# Side-chain edits in a minibinder against a UspA domain-containing protein

The target is a UspA domain-containing protein from unclassified Acidobacteriota.

Target sequence: MKKAPKKILVSLKQASDAGELINLARHVAAPGARITALHVVEVPAATPLGAEDRALDAPAEAVERAVKKLARKHRGVKIAVRLLRARHAGKAIADELKEGKFDLAVMSYHHKRSLAELLLGTTASYLAKHAPCRLLMSVPPRR

Starting binder sequence: MKPNVRWIRIDGKPSLFVELVDLDEDGEPIEDDPRADLVVPIDPDDEEEREEYREFFDAVVEYLIEQVEAARR

All structures and effects on binding described here are predicted by computation, and none has been measured.

## Loop and helix contacts

The first mutant changes binder arginine 35 to glutamate. This loop arginine hydrogen-bonds to the backbone of target Ala131 and Cys133, while its main chain pairs with target Leu135. The mutant ranks worse, so the starting design remains the baseline. No reliable binding pose emerges, but a carboxylate probably cannot replace a donor facing backbone carbonyls.

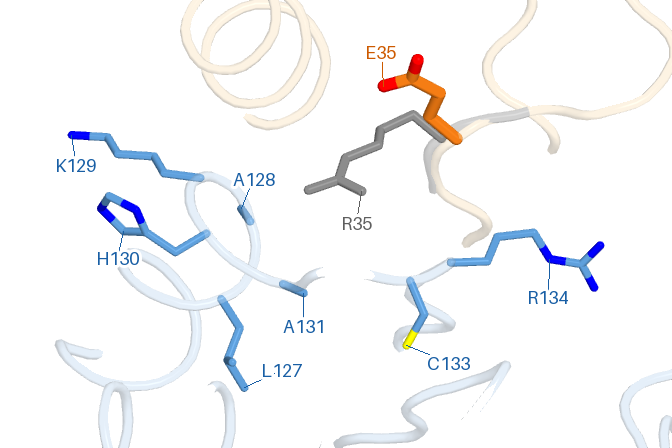
Arginine 35 to glutamate, with the old side chain gray, the new one orange, and target residues including Ala131 and Cys133 blue. In every panel, a dashed line is a polar contact in that particular model; a bond that most other predictions lack is treated as absent in the text.

In the binder's helix, alanine 59 to valine enlarges a residue resting against target Leu115. Predicted binding is essentially unchanged, and the edit is dropped. Valine only grazes target Leu119, so its extra carbons apparently bury little.

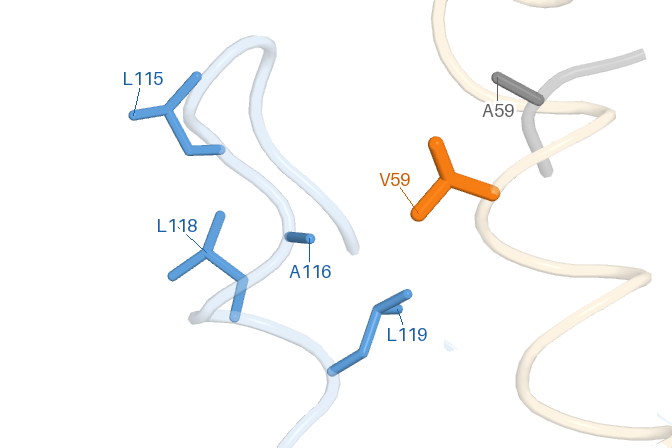
Alanine 59 to valine, near target Leu115 and Leu119.

Two helix edits come together: valine 60 to leucine and tyrosine 63 to alanine. The valine contacts target Tyr109, Leu118 and Val139; the tyrosine lies against target Leu119 and Leu120, hydrogen-bonding to the latter's backbone. This mutant ranks far better and becomes the baseline. Binder Leu60 reaches target Tyr109, Leu119, Leu120, Met137 and Val139, while binder Ala63 just brushes Leu120. Leucine may fill this hydrophobic patch better once the ring is gone, though neither edit can be credited alone.

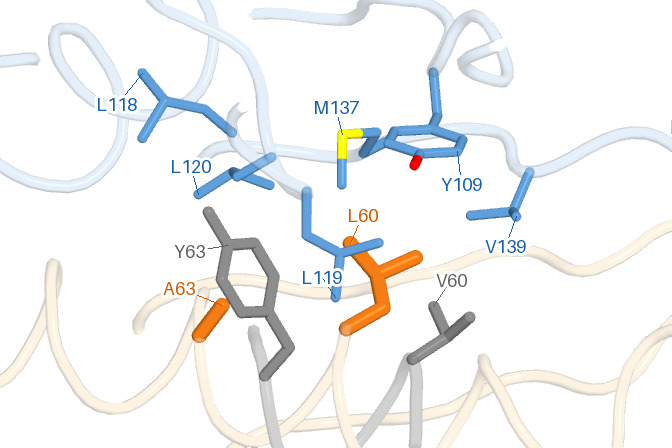
Valine 60 to leucine and tyrosine 63 to alanine, with target Tyr109, Leu120, Met137 and Val139.

Aspartate 11 to proline is paired with proline 41 to lysine. The aspartate hydrogen-bonds to target Asn23, and the proline sits against target Val139 and Pro140. Predicted binding is far weaker, and both edits are discarded. The resulting pose is uncertain; a constrained loop or a charge beside nonpolar residues could be responsible.

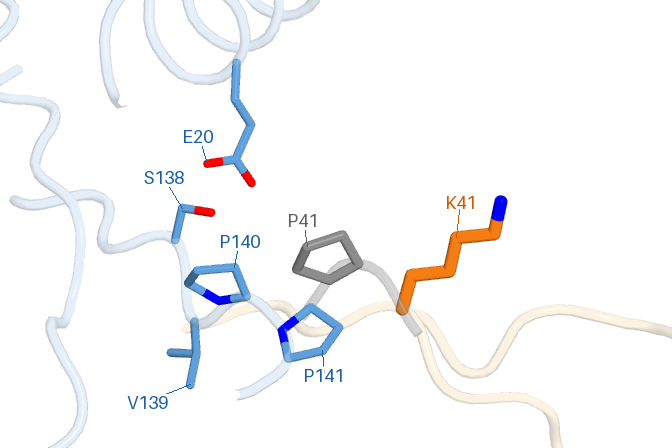
Proline 41 to lysine, laid onto the earlier design's pose beside target Val139 and Pro140.

Alanine 63 to leucine restores bulk where the binder only skims target Leu120. The mutant is predicted to bind worse, so alanine stays. Leucine contacts target Leu118, Leu119 and Leu120, but binder Tyr53 loses a hydrogen bond to the backbone of target Pro140. Bulk here may shift how the helix sits.

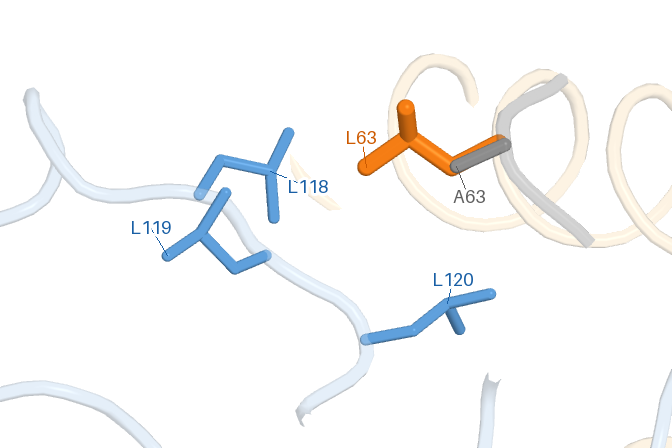
Alanine 63 to leucine, facing target Leu118, Leu119 and Leu120.

## The paired strand, its loop and the helix's C-terminal end

The next mutant combines aspartate 37 to serine with valine 68 to isoleucine. The aspartate, in the binder's third strand, pairs through its backbone with target Leu135 and Met137, and the valine touches target Ala128. Predicted binding is stronger, and both edits enter the baseline. Those contacts persist, while binder Arg35 gains hydrogen bonds to the backbone of target Leu127 and Ala128. Either edit, or both, may help seat that arginine.

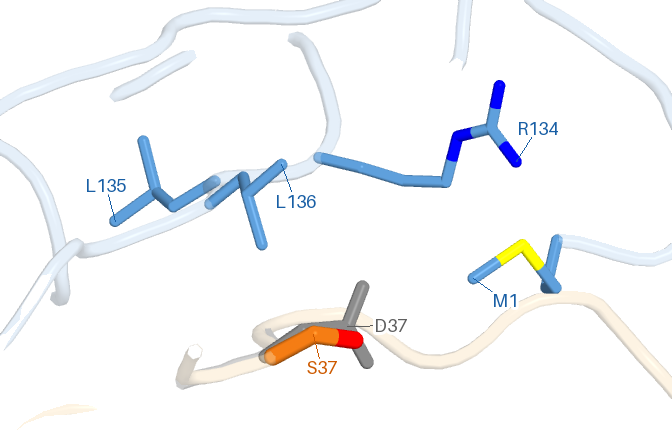
Aspartate 37 to serine, beside target Arg134, Leu135 and Leu136.

Alanine 71 to glycine removes a methyl group that meets target Lys129. The ranking hardly moves, and alanine is retained. Glycine keeps only a marginal contact, suggesting that the methyl contributes little.

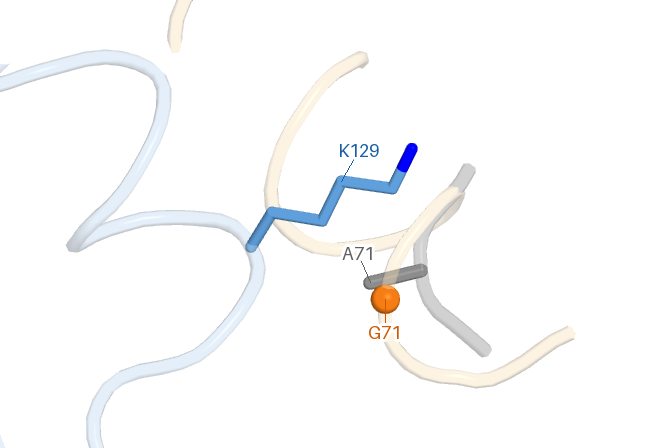
Alanine 71 to glycine, next to target Lys129.

Arginine 35 to valine replaces a side chain that now hydrogen-bonds to the backbone of target Leu127, Ala128, Ala131 and Cys133. The mutant ranks far worse and is set aside. Valine makes only glancing contact with target Arg134 and Leu135. Like glutamate, it offers no side-chain donor, which likely explains the loss.

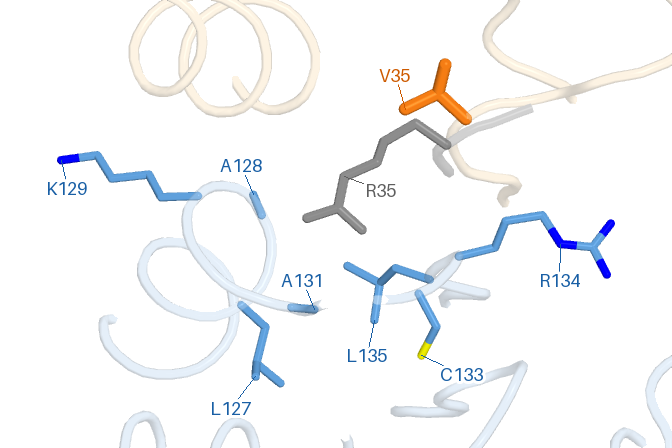
Arginine 35 to valine, with target Leu127, Ala128, Ala131 and Cys133.

Leucine 38 to valine shortens a strand residue lying against target Met137 and Val139. Predicted binding weakens, so leucine remains. Valine keeps Val139 but loses Met137, and binder Arg35 loses its packing against target Ala131. The shorter side chain may support the strand less well.

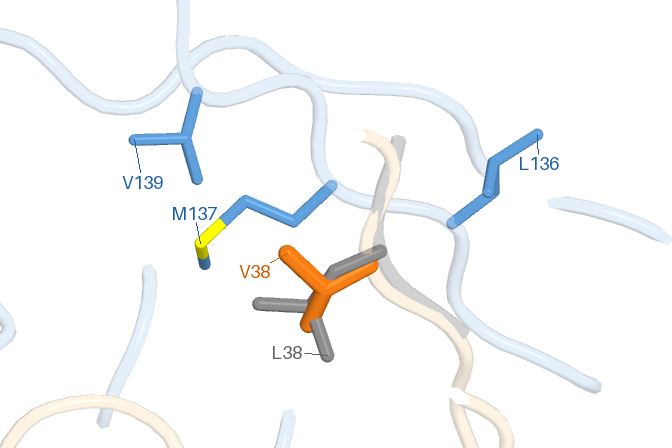
Leucine 38 to valine, opposite target Met137 and Val139.

Arginine 35 to alanine comes with glutamine 67 to glutamate. The arginine holds the backbone network just described, and the glutamine contacts target Leu120, Ser125 and Lys129. The pair ranks worse and is not kept. Binder Glu67 hydrogen-bonds to Ser125 and forms a salt bridge with Lys129, whereas binder Ala35 scarcely reaches the target. The lost network plausibly outweighs the new charge pair.

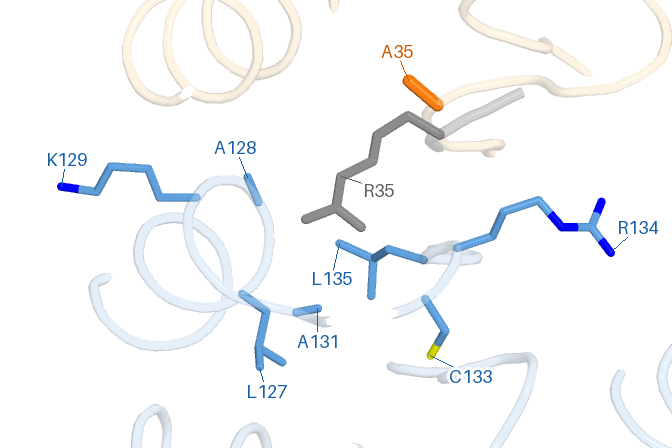
Arginine 35 to alanine, near target Ala131, Cys133, Arg134 and Leu135.

## Along the helix, the strand and the margins

Tyrosine 53 to arginine alters a helix residue that hydrogen-bonds to the backbone of target Val139 and Pro140 and leans on target Pro141. The mutant is predicted to bind better and becomes the baseline. Arginine gives up Pro141 but keeps the backbone bonds, adding packing and a hydrogen bond with target His111. Its length and multiple donors probably let it bridge the two target segments.

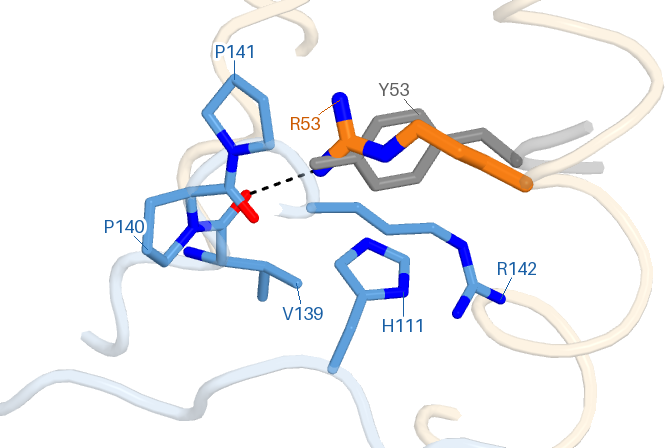
Tyrosine 53 to arginine, among target His111, Val139, Pro140 and Pro141.

Valine 40 to methionine lengthens a strand residue touching target Val139. Predicted binding is much weaker, and valine stays. Methionine still meets Val139, but binder Asp33 loses packing with target Lys2 and Arg134, as does binder Arg35 with target Ala131. A compact, beta-branched residue may better hold the strand and its preceding loop in place.

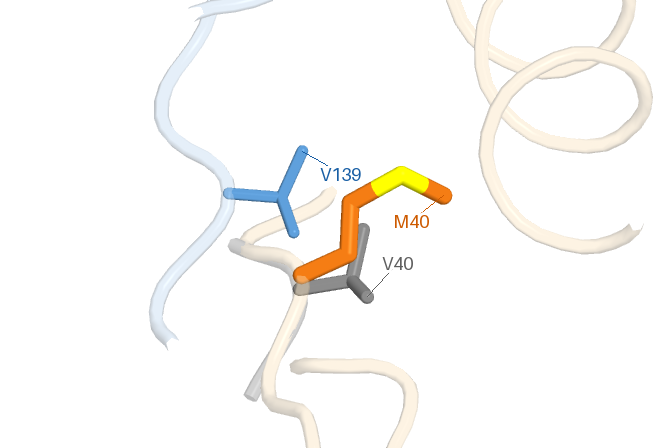
Valine 40 to methionine, beside target Val139.

Glutamine 67 to glutamate now appears alone, at a residue that contacts target Leu120 and hydrogen-bonds to target Ser125 and Lys129. It ranks level with the baseline and is not adopted. Glutamate keeps the Ser125 bond and makes a salt bridge with Lys129, apparently an even trade. This points to the arginine's removal as the cost in the earlier pair.

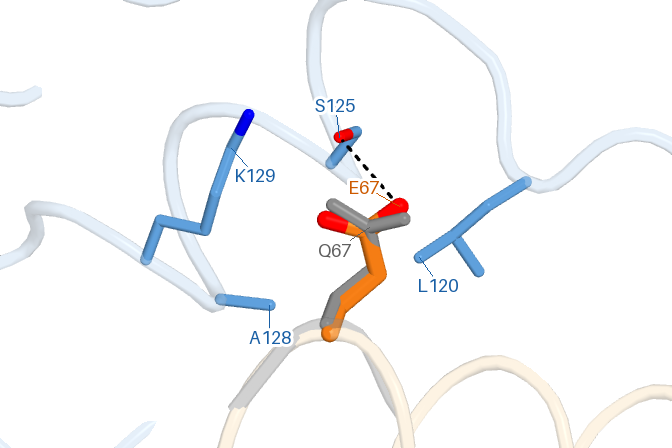
Glutamine 67 to glutamate, with target Leu120, Ser125 and Lys129.

Aspartate 11 to asparagine neutralizes the residue hydrogen-bonded to target Asn23. Predicted binding is about the same, and the baseline stands. Asparagine retains only a faint contact, so that bond seems dispensable.

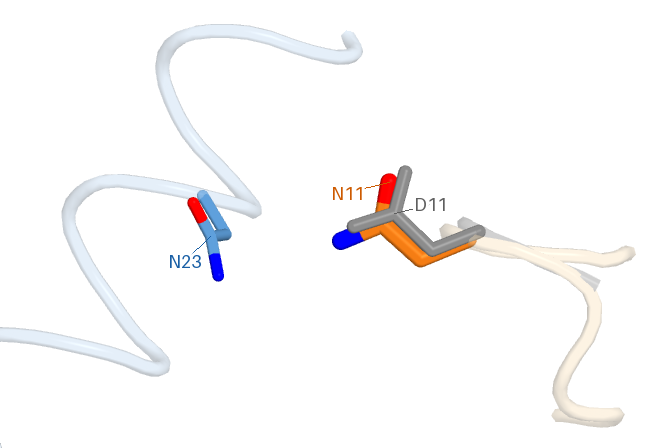
Aspartate 11 to asparagine, facing target Asn23.

Leucine 38 to valine returns on a baseline where the leucine only lightly touches target Leu136, Met137 and Val139. It again ranks worse and is dropped. Valine makes the same faint contacts, which leave the result unexplained, although binder Val40 loses its contact with target Val139.

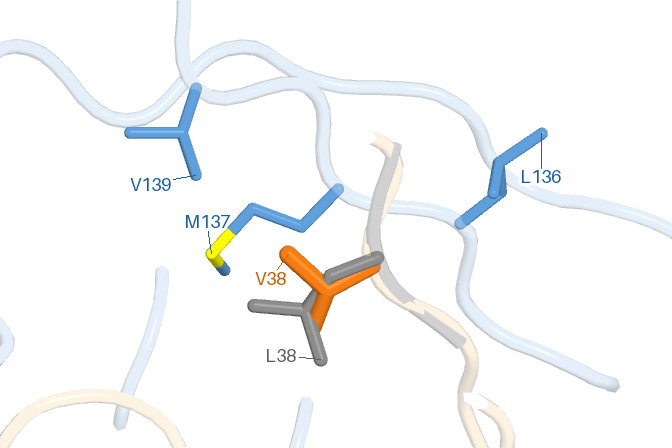
Leucine 38 to valine, alongside target Leu136, Met137 and Val139.

Phenylalanine 17 to leucine accompanies phenylalanine 57 to leucine. The first ring grazes target Leu136, and the second has no consistent target contact. Predicted binding changes little, and neither edit is carried forward. Binder Leu17 has no stable target partner and binder Leu57 just reaches target Val139, suggesting that both positions are peripheral.

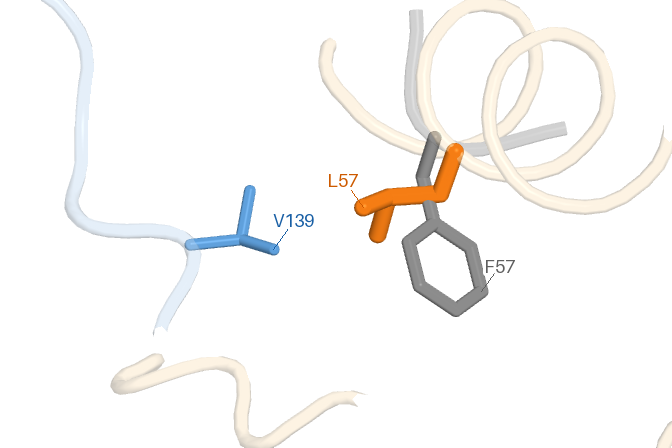
Phenylalanine 57 to leucine, near target Val139.

Isoleucine 42 to threonine and aspartate 58 to alanine alter two binder residues without persistent target contacts. The mutant is predicted to bind far worse and is discarded. Neither replacement engages the target, so direct contacts do not explain the drop; the binder's own fold may be disturbed.

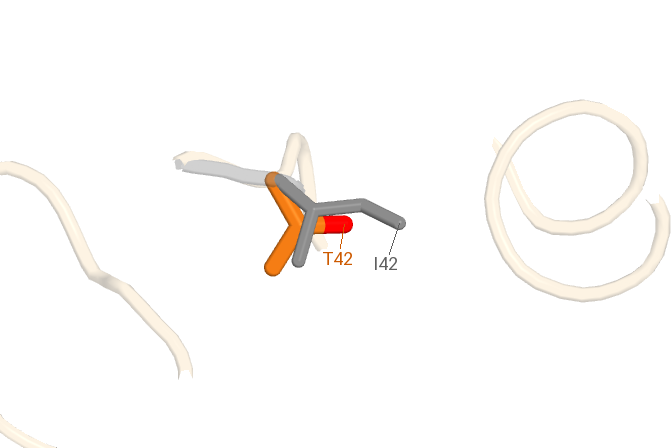
Isoleucine 42 to threonine, with no target residue close enough to be drawn.

## What the target wants from a binder

The best design carries Ser37, Arg53, Leu60, Ala63 and Ile68, and ranks far better than the start.

Final binder sequence: MKPNVRWIRIDGKPSLFVELVDLDEDGEPIEDDPRASLVVPIDPDDEEEREERREFFDALVEALIEQIEAARR

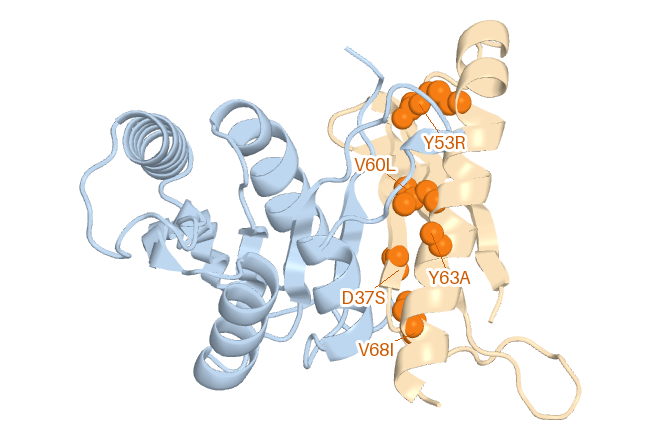
The final complex, with the target pale blue, the binder pale orange, and side chains that differ from the start as orange spheres.

The predictions favor a binder strand whose positions 37 and 39 pair with the backbone of target Leu135, Met137 and Val139, flanked by two long hydrogen-bond donors. Binder Arg35 engages the target backbone between Leu127 and Cys133, while binder Arg53 links target His111 to Val139 and Pro140.

On the binder's helix, they favor leucine at 60, against target Tyr109 and Val139, together with a small residue at 63. Binder Ser37 and Ile68 are supported only as a pair. Binder positions 11, 17, 57, 59, 67 and 71 tolerate the conservative edits tried, without gain.

The predictions disfavor replacing binder Arg35, shortening Leu38, lengthening Val40 or placing leucine at 63. They also disfavor proline at 11 combined with lysine at 41, and threonine at 42 combined with alanine at 58, even though that last pair makes no lasting contact with the target.